# Nanobody variants against an exposed strand of GldH

The nanobody covered a mostly β-stranded surface of GldH, a gliding motility lipoprotein from Alistipes. The site combined exposed strand backbone with a hydrophobic patch bordered by charged side chains.

Target sequence: MSPHGAAVTDVNASGWGTPAAIVFTNTDTTTLRDMDLFLRYDDRMDEDTLTVRIAVVTPDSLRHEEAFRLALPAAHTPAALSREADLPYRRRIRFARTGDYCITVTPGRPVKGVEAVGINIVKSE

Starting binder: QLQLVESGGGLVQAGGSMRLSCAASRNTNDKAMGWHRQAPGKQRELVAKIGSGSTKYADSVKGRFTISRDNTKNTVYLQMNSLKVEDTAVYYCAAVDFFGAVEYWGQGTQVTVSS

Numbering ran sequentially along each chain, without an antibody scheme. All structures and outcomes were computed predictions, untested by experiment.

At the start, the binder's CDR2 loop lay along target Asp60 to Glu65. In its CDR3 loop, Phe98 and Phe99 rested on the hydrophobic patch, and Asp97 formed a salt bridge with target Arg90. Each trial mutated the best design so far, the incumbent, and was compared with it.

## 1. Glycine 51 to serine and serine 52 to leucine

These two CDR2 mutations were predicted to weaken binding. Binder Gly51 had only grazed the target, while Ser52 had hydrogen-bonded to target His64 and the backbone of Arg63 and Glu65. The variant gave no reliable pose. Losing the hydroxyl at position 52 may have mattered, but the two effects could not be separated.

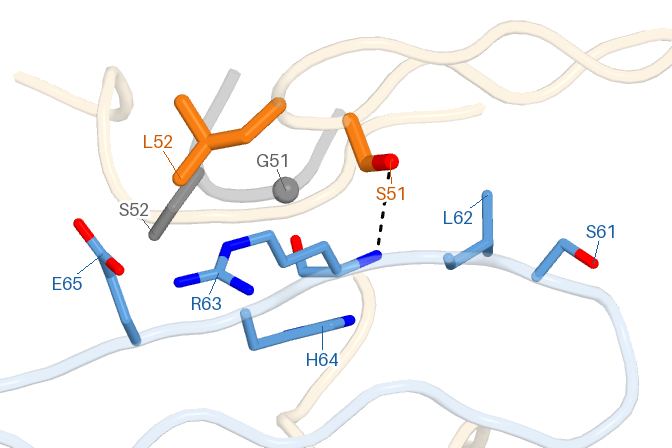
Binder glycine 51 to serine and serine 52 to leucine beside target Ser61 to Glu65, with old side chains gray, new ones orange and target residues blue. Dashes in these pictures mark polar contacts in a single prediction; the text follows the consensus of the predictions, so the two can differ.

## 2. Aspartate 30 to glutamate

There was reason to expect weaker binding from this CDR1 mutation. Binder Asp30 had made only glancing contact with target Glu66 and Arg90. Glutamate kept the charge and added a methylene, but the variant could not be placed with confidence, and the contacts did not explain the loss.

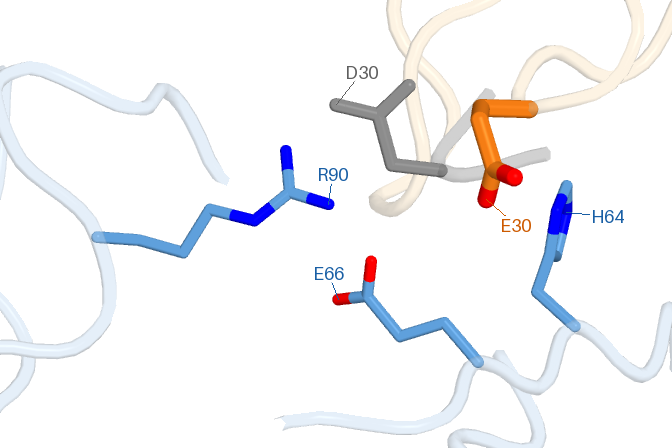
Binder aspartate 30 to glutamate, with target His64, Glu66 and Arg90.

## 3. Alanine 101 to tryptophan

This CDR3 mutation was a predicted loss for binding. Binder Ala101 had paired backbone to backbone with target Arg94. The variant's pose was uncertain, but a bulky indole may have prevented so close an approach.

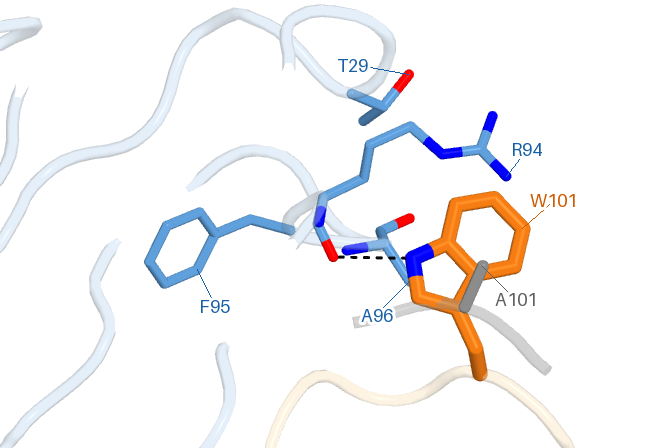
Binder alanine 101 to tryptophan, with target Thr29, Arg94, Phe95 and Ala96.

## 4. Phenylalanine 98 to valine

With valine at this CDR3 position, predicted binding rose. Binder Phe98 had lain against target Val56, Leu62 and His64; Val98 kept the Val56 and His64 contacts, and neighbouring Phe99 gained one with target Arg90. The smaller hydrophobe may have let the loop settle better. The variant became the incumbent.

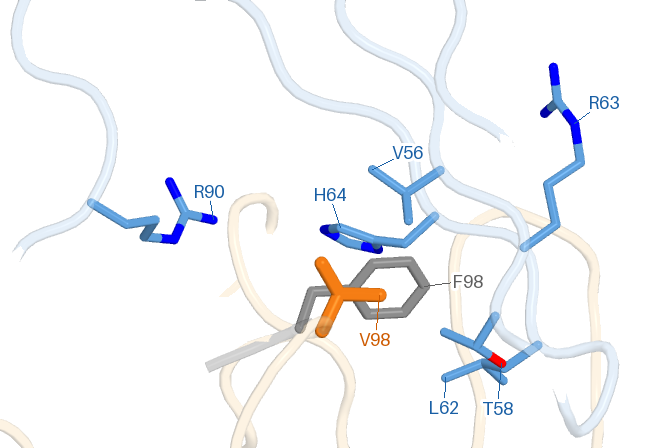
Binder phenylalanine 98 to valine, with target Val56, Leu62, His64 and Arg90.

## 5. Serine 52 to arginine

Grafting this mutation onto the incumbent loosened its modelled grip. Binder Arg52 still contacted target His64 and Glu65 but lacked serine's backbone pairing with target Arg63, and binder Phe99 lost contact with target Ile93. The long side chain probably shifted CDR2 along the strand.

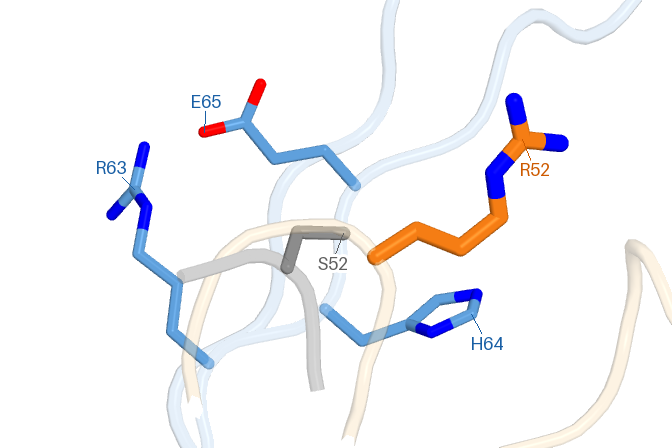
Binder serine 52 to arginine, with target Arg63, His64 and Glu65.

## 6. Lysine 56 to arginine

With this CDR2 mutation adopted, the target was expected to be held about equally tightly. Binder Lys56 had leaned on target Asp60; arginine hydrogen-bonded to that residue's backbone and reached target Leu62. Either long, positive side chain seemed to serve, and the incumbent kept lysine.

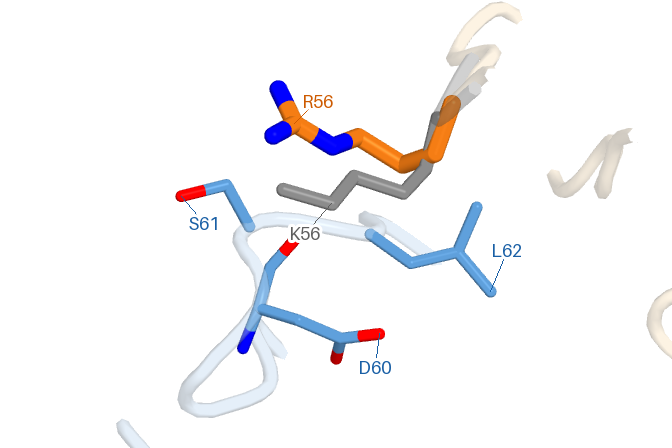
Binder lysine 56 to arginine, with target Asp60, Ser61 and Leu62.

## 7. Asparagine 29 to aspartate and valine 96 to glutamate

These mutations, in CDR1 and CDR3, together strengthened predicted binding. Binder Asn29 had brushed target His64 and Glu65, whereas Asp29 hydrogen-bonded to His64 through its backbone. Binder Val96 had lacked a steady contact, and Glu96 just reached target Arg97. Binder Phe99 lost contact with target Ile93.

Added negative charge may have suited this arginine-rich surface, though neither mutation could be credited alone. Both were carried forward.

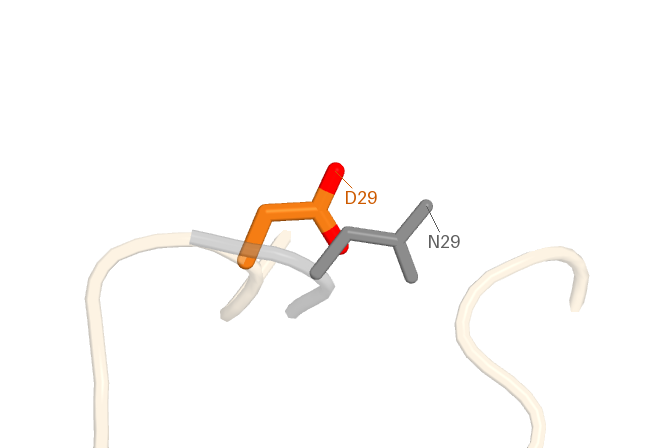
Binder asparagine 29 to aspartate, with no target residue close enough to be drawn.

## 8. Serine 52 to threonine

There was reason to expect stronger binding with threonine here. Binder Thr52 kept serine's hydrogen bonds to target Arg63, His64 and Glu65, and its packing against the latter two. The unchanged contacts did not explain the gain, although β-branching may have steadied the extended backbone while preserving the hydroxyl. Thr52 joined the incumbent.

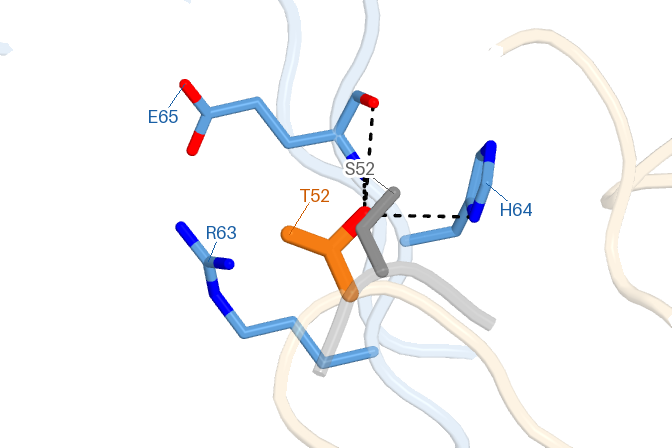
Binder serine 52 to threonine, with target Arg63, His64 and Glu65.

## 9. Glycine 51 to tryptophan

This mutation was a large predicted loss for binding. Binder Gly51 had skimmed target Leu62 to His64. Tryptophan pressed against Leu62, but binder Thr52 lost its pairing with target Arg63, binder Asp29 its bond to target His64, and binder Lys49 its salt bridge with target Asp60. The ring apparently pushed the binder out of position.

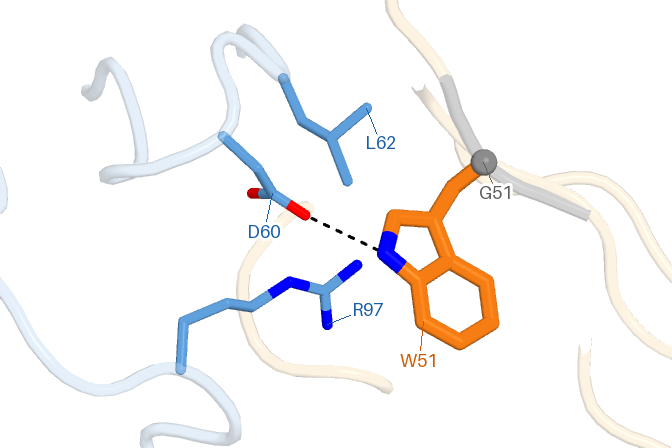
Binder glycine 51 to tryptophan, with the old binder laid onto the new pose beside target Asp60, Leu62 and Arg97.

## 10. Threonine 52 to tyrosine

With tyrosine in place, predicted binding fell sharply. Binder Thr52 had hydrogen-bonded along target Arg63 to Glu65, and no dependable pose emerged for Tyr52. Tyrosine also has a hydroxyl, but its ring probably held that group too far out and crowded the strand.

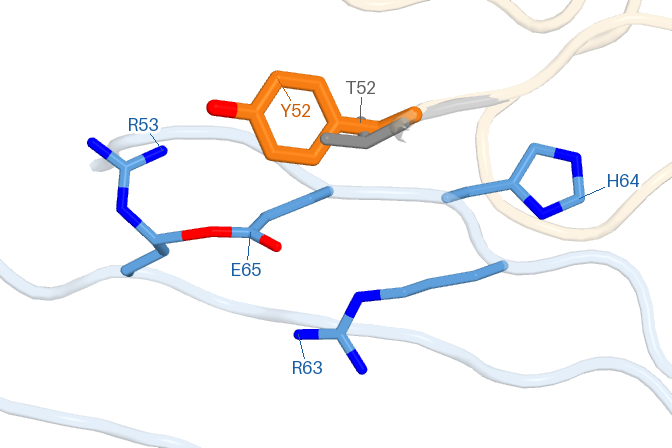
Binder threonine 52 to tyrosine, with target Arg53, Arg63, His64 and Glu65.

## 11. Lysine 56 to phenylalanine

Introducing phenylalanine loosened the incumbent's computed grip. Binder Lys56 had touched target Asp60 and Leu62 and hydrogen-bonded to the Asp60 backbone. Phe56 kept only the packing against Asp60, and a salt bridge present in the incumbent, from binder Glu96 to target Arg97, disappeared. Since arginine had been tolerated, the position seemed to prefer a flexible, positive hydrogen-bond donor.

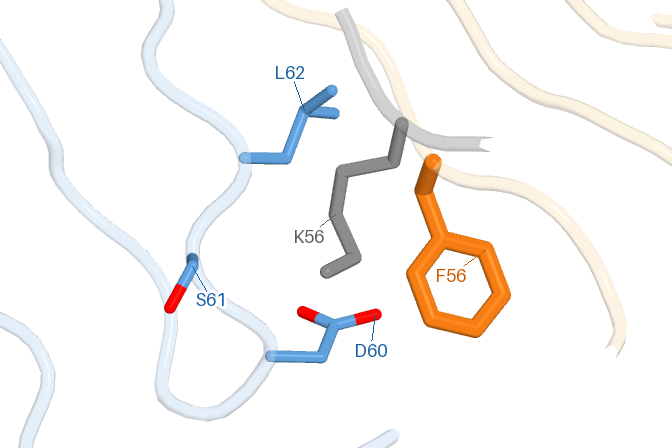
Binder lysine 56 to phenylalanine, with target Asp60, Ser61 and Leu62.

## 12. Aspartate 30 to glutamine

Were this mutation adopted, the prediction was that the target would be held more weakly. Binder Gln30 grazed target His64 and Glu66, as aspartate had, and also Ala67. These faint contacts left the loss unexplained. Glutamate had fared worse too, suggesting that the shorter side chain suited CDR1.

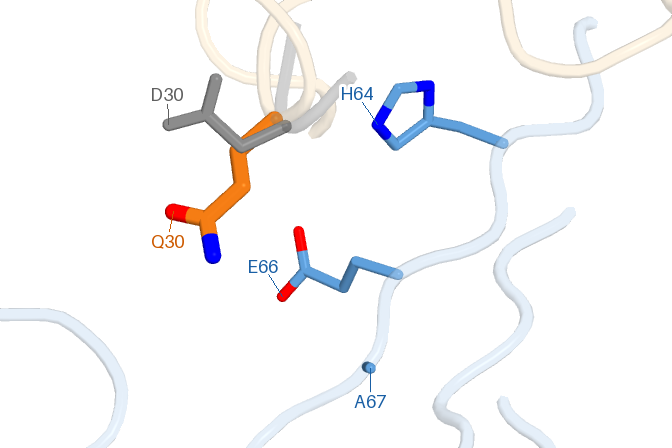
Binder aspartate 30 to glutamine, with target His64, Glu66 and Ala67.

## 13. Serine 54 to tyrosine

This CDR2 mutation greatly weakened predicted binding. Binder Ser54 had nestled against target Arg63 and hydrogen-bonded to its backbone. The variant's placement was unresolved, but tyrosine was probably too large to reproduce that short-range bond.

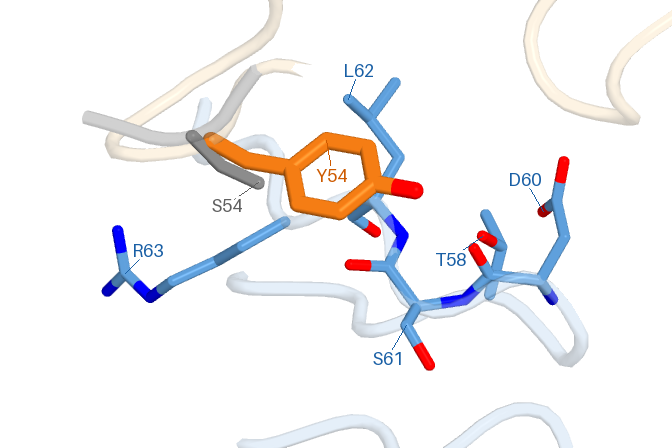
Binder serine 54 to tyrosine, with the variant laid onto the earlier design's pose beside target Thr58 and Asp60 to Arg63.

## 14. Threonine 52 to glutamine

There was reason to expect far weaker binding with glutamine. Binder Gln52 still lay against target His64 and Glu65 and bonded to His64 through its backbone, but threonine's bonds to the Arg63 and Glu65 backbone were gone. Polarity alone seemed insufficient without a short side chain.

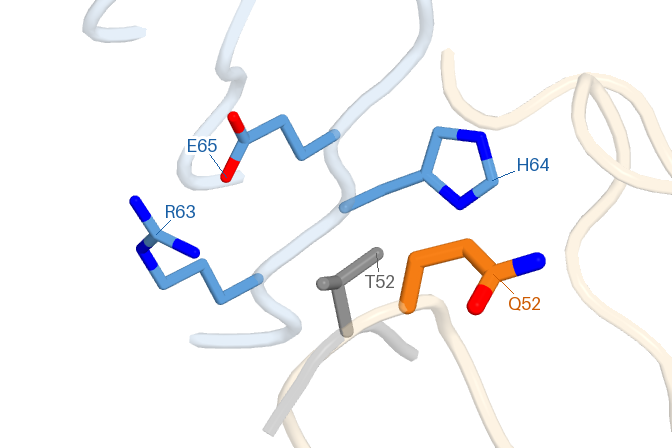
Binder threonine 52 to glutamine, with target Arg63, His64 and Glu65.

## 15. Glycine 51 to leucine and aspartate 97 to serine

This pair was a heavy loss for modelled binding. Binder Leu51 packed against target Leu62 to His64, which glycine had only skimmed. Backbone pairing with target Arg63 passed from binder Thr52 to Gly53, suggesting that CDR2 had slipped. Binder Asp29 lost its bond to target His64, and binder Lys56 replaced Lys49 in the salt bridge with target Asp60 while nearing the like charge of target Arg97.

In CDR3, Ser97 merely brushed target Arg94, forfeiting aspartate's salt bridge with target Arg90 and contact with Ile93. Either mutation could have driven the loss.

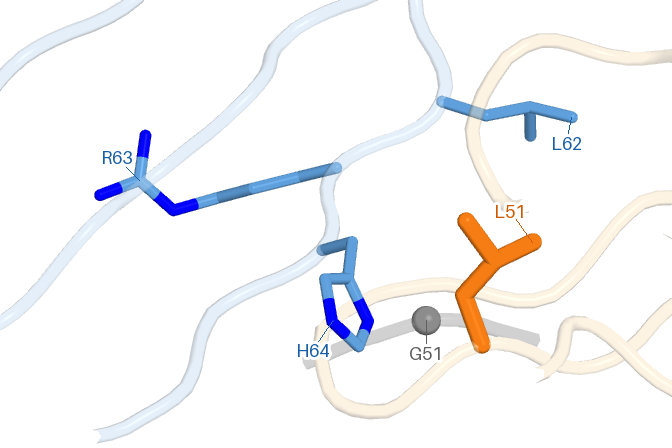
Binder glycine 51 to leucine, with target Leu62, Arg63 and His64.

## 16. Glutamate 96 to aspartate

With aspartate in place, predicted binding stayed about level. Binder Glu96 had formed a salt bridge with target Arg97, whereas the shorter Asp96 made no steady contact. Salt bridges from binder Lys49 and Asp97 also vanished, as did the contact between binder Phe99 and target Ile103. The contacts did not explain why this cost so little. The incumbent kept glutamate.

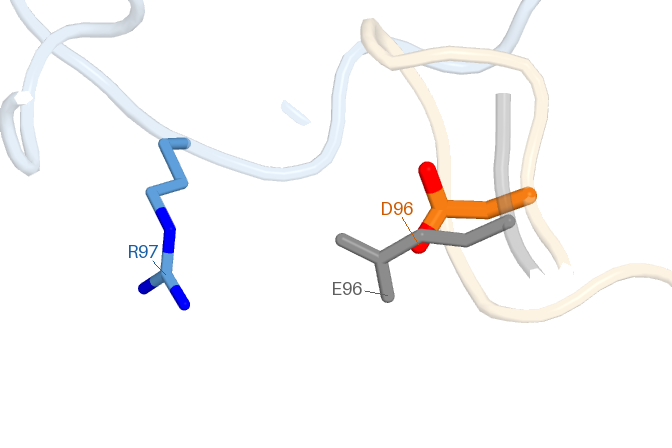
Binder glutamate 96 to aspartate, with target Arg97.

## The final design and what the target favored

The best design came from trial 8 and combined asparagine 29 to aspartate, serine 52 to threonine, valine 96 to glutamate and phenylalanine 98 to valine. It was predicted to bind far better than the start, with moderate confidence in the modelled interface.

Final binder: QLQLVESGGGLVQAGGSMRLSCAASRNTDDKAMGWHRQAPGKQRELVAKIGTGSTKYADSVKGRFTISRDNTKNTVYLQMNSLKVEDTAVYYCAAEDVFGAVEYWGQGTQVTVSS

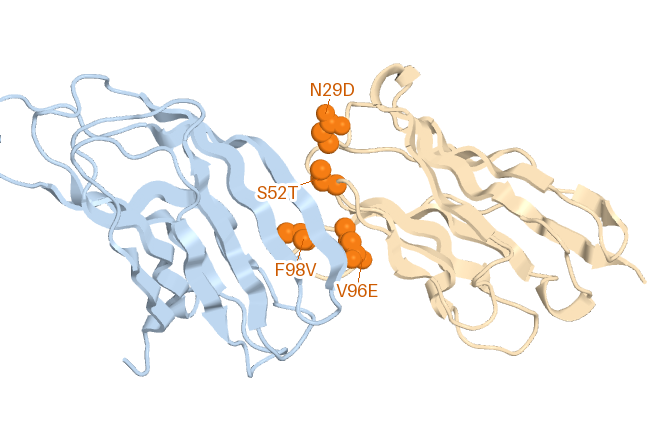
The whole final complex, with the target pale blue, the binder pale orange and side chains that differ from the start as orange spheres.

The predictions favored a compact CDR2 paired with target Arg63 to Glu65: glycine at binder position 51, threonine ahead of serine at 52, and serine at 54. Beside target Asp60, binder Lys49 supplied a salt bridge, and position 56 accepted lysine or arginine.

On the hydrophobic patch, binder Phe99, never varied, contacted target residues including Met35, Val56, Tyr89, Phe95, Tyr101 and Ile103, and valine was preferred to phenylalanine at binder position 98. Binder Asp97 and Glu96 met target Arg90 and Arg97, respectively. Acids at binder positions 29 and 96 were favored as a pair, though the salt bridge from 96 appeared dispensable.

The predictions disfavored longer side chains at binder position 30, phenylalanine at 56, tryptophan at 101 and, above all, bulk at 51, 52 or 54, where the binder approached the target's backbone closely.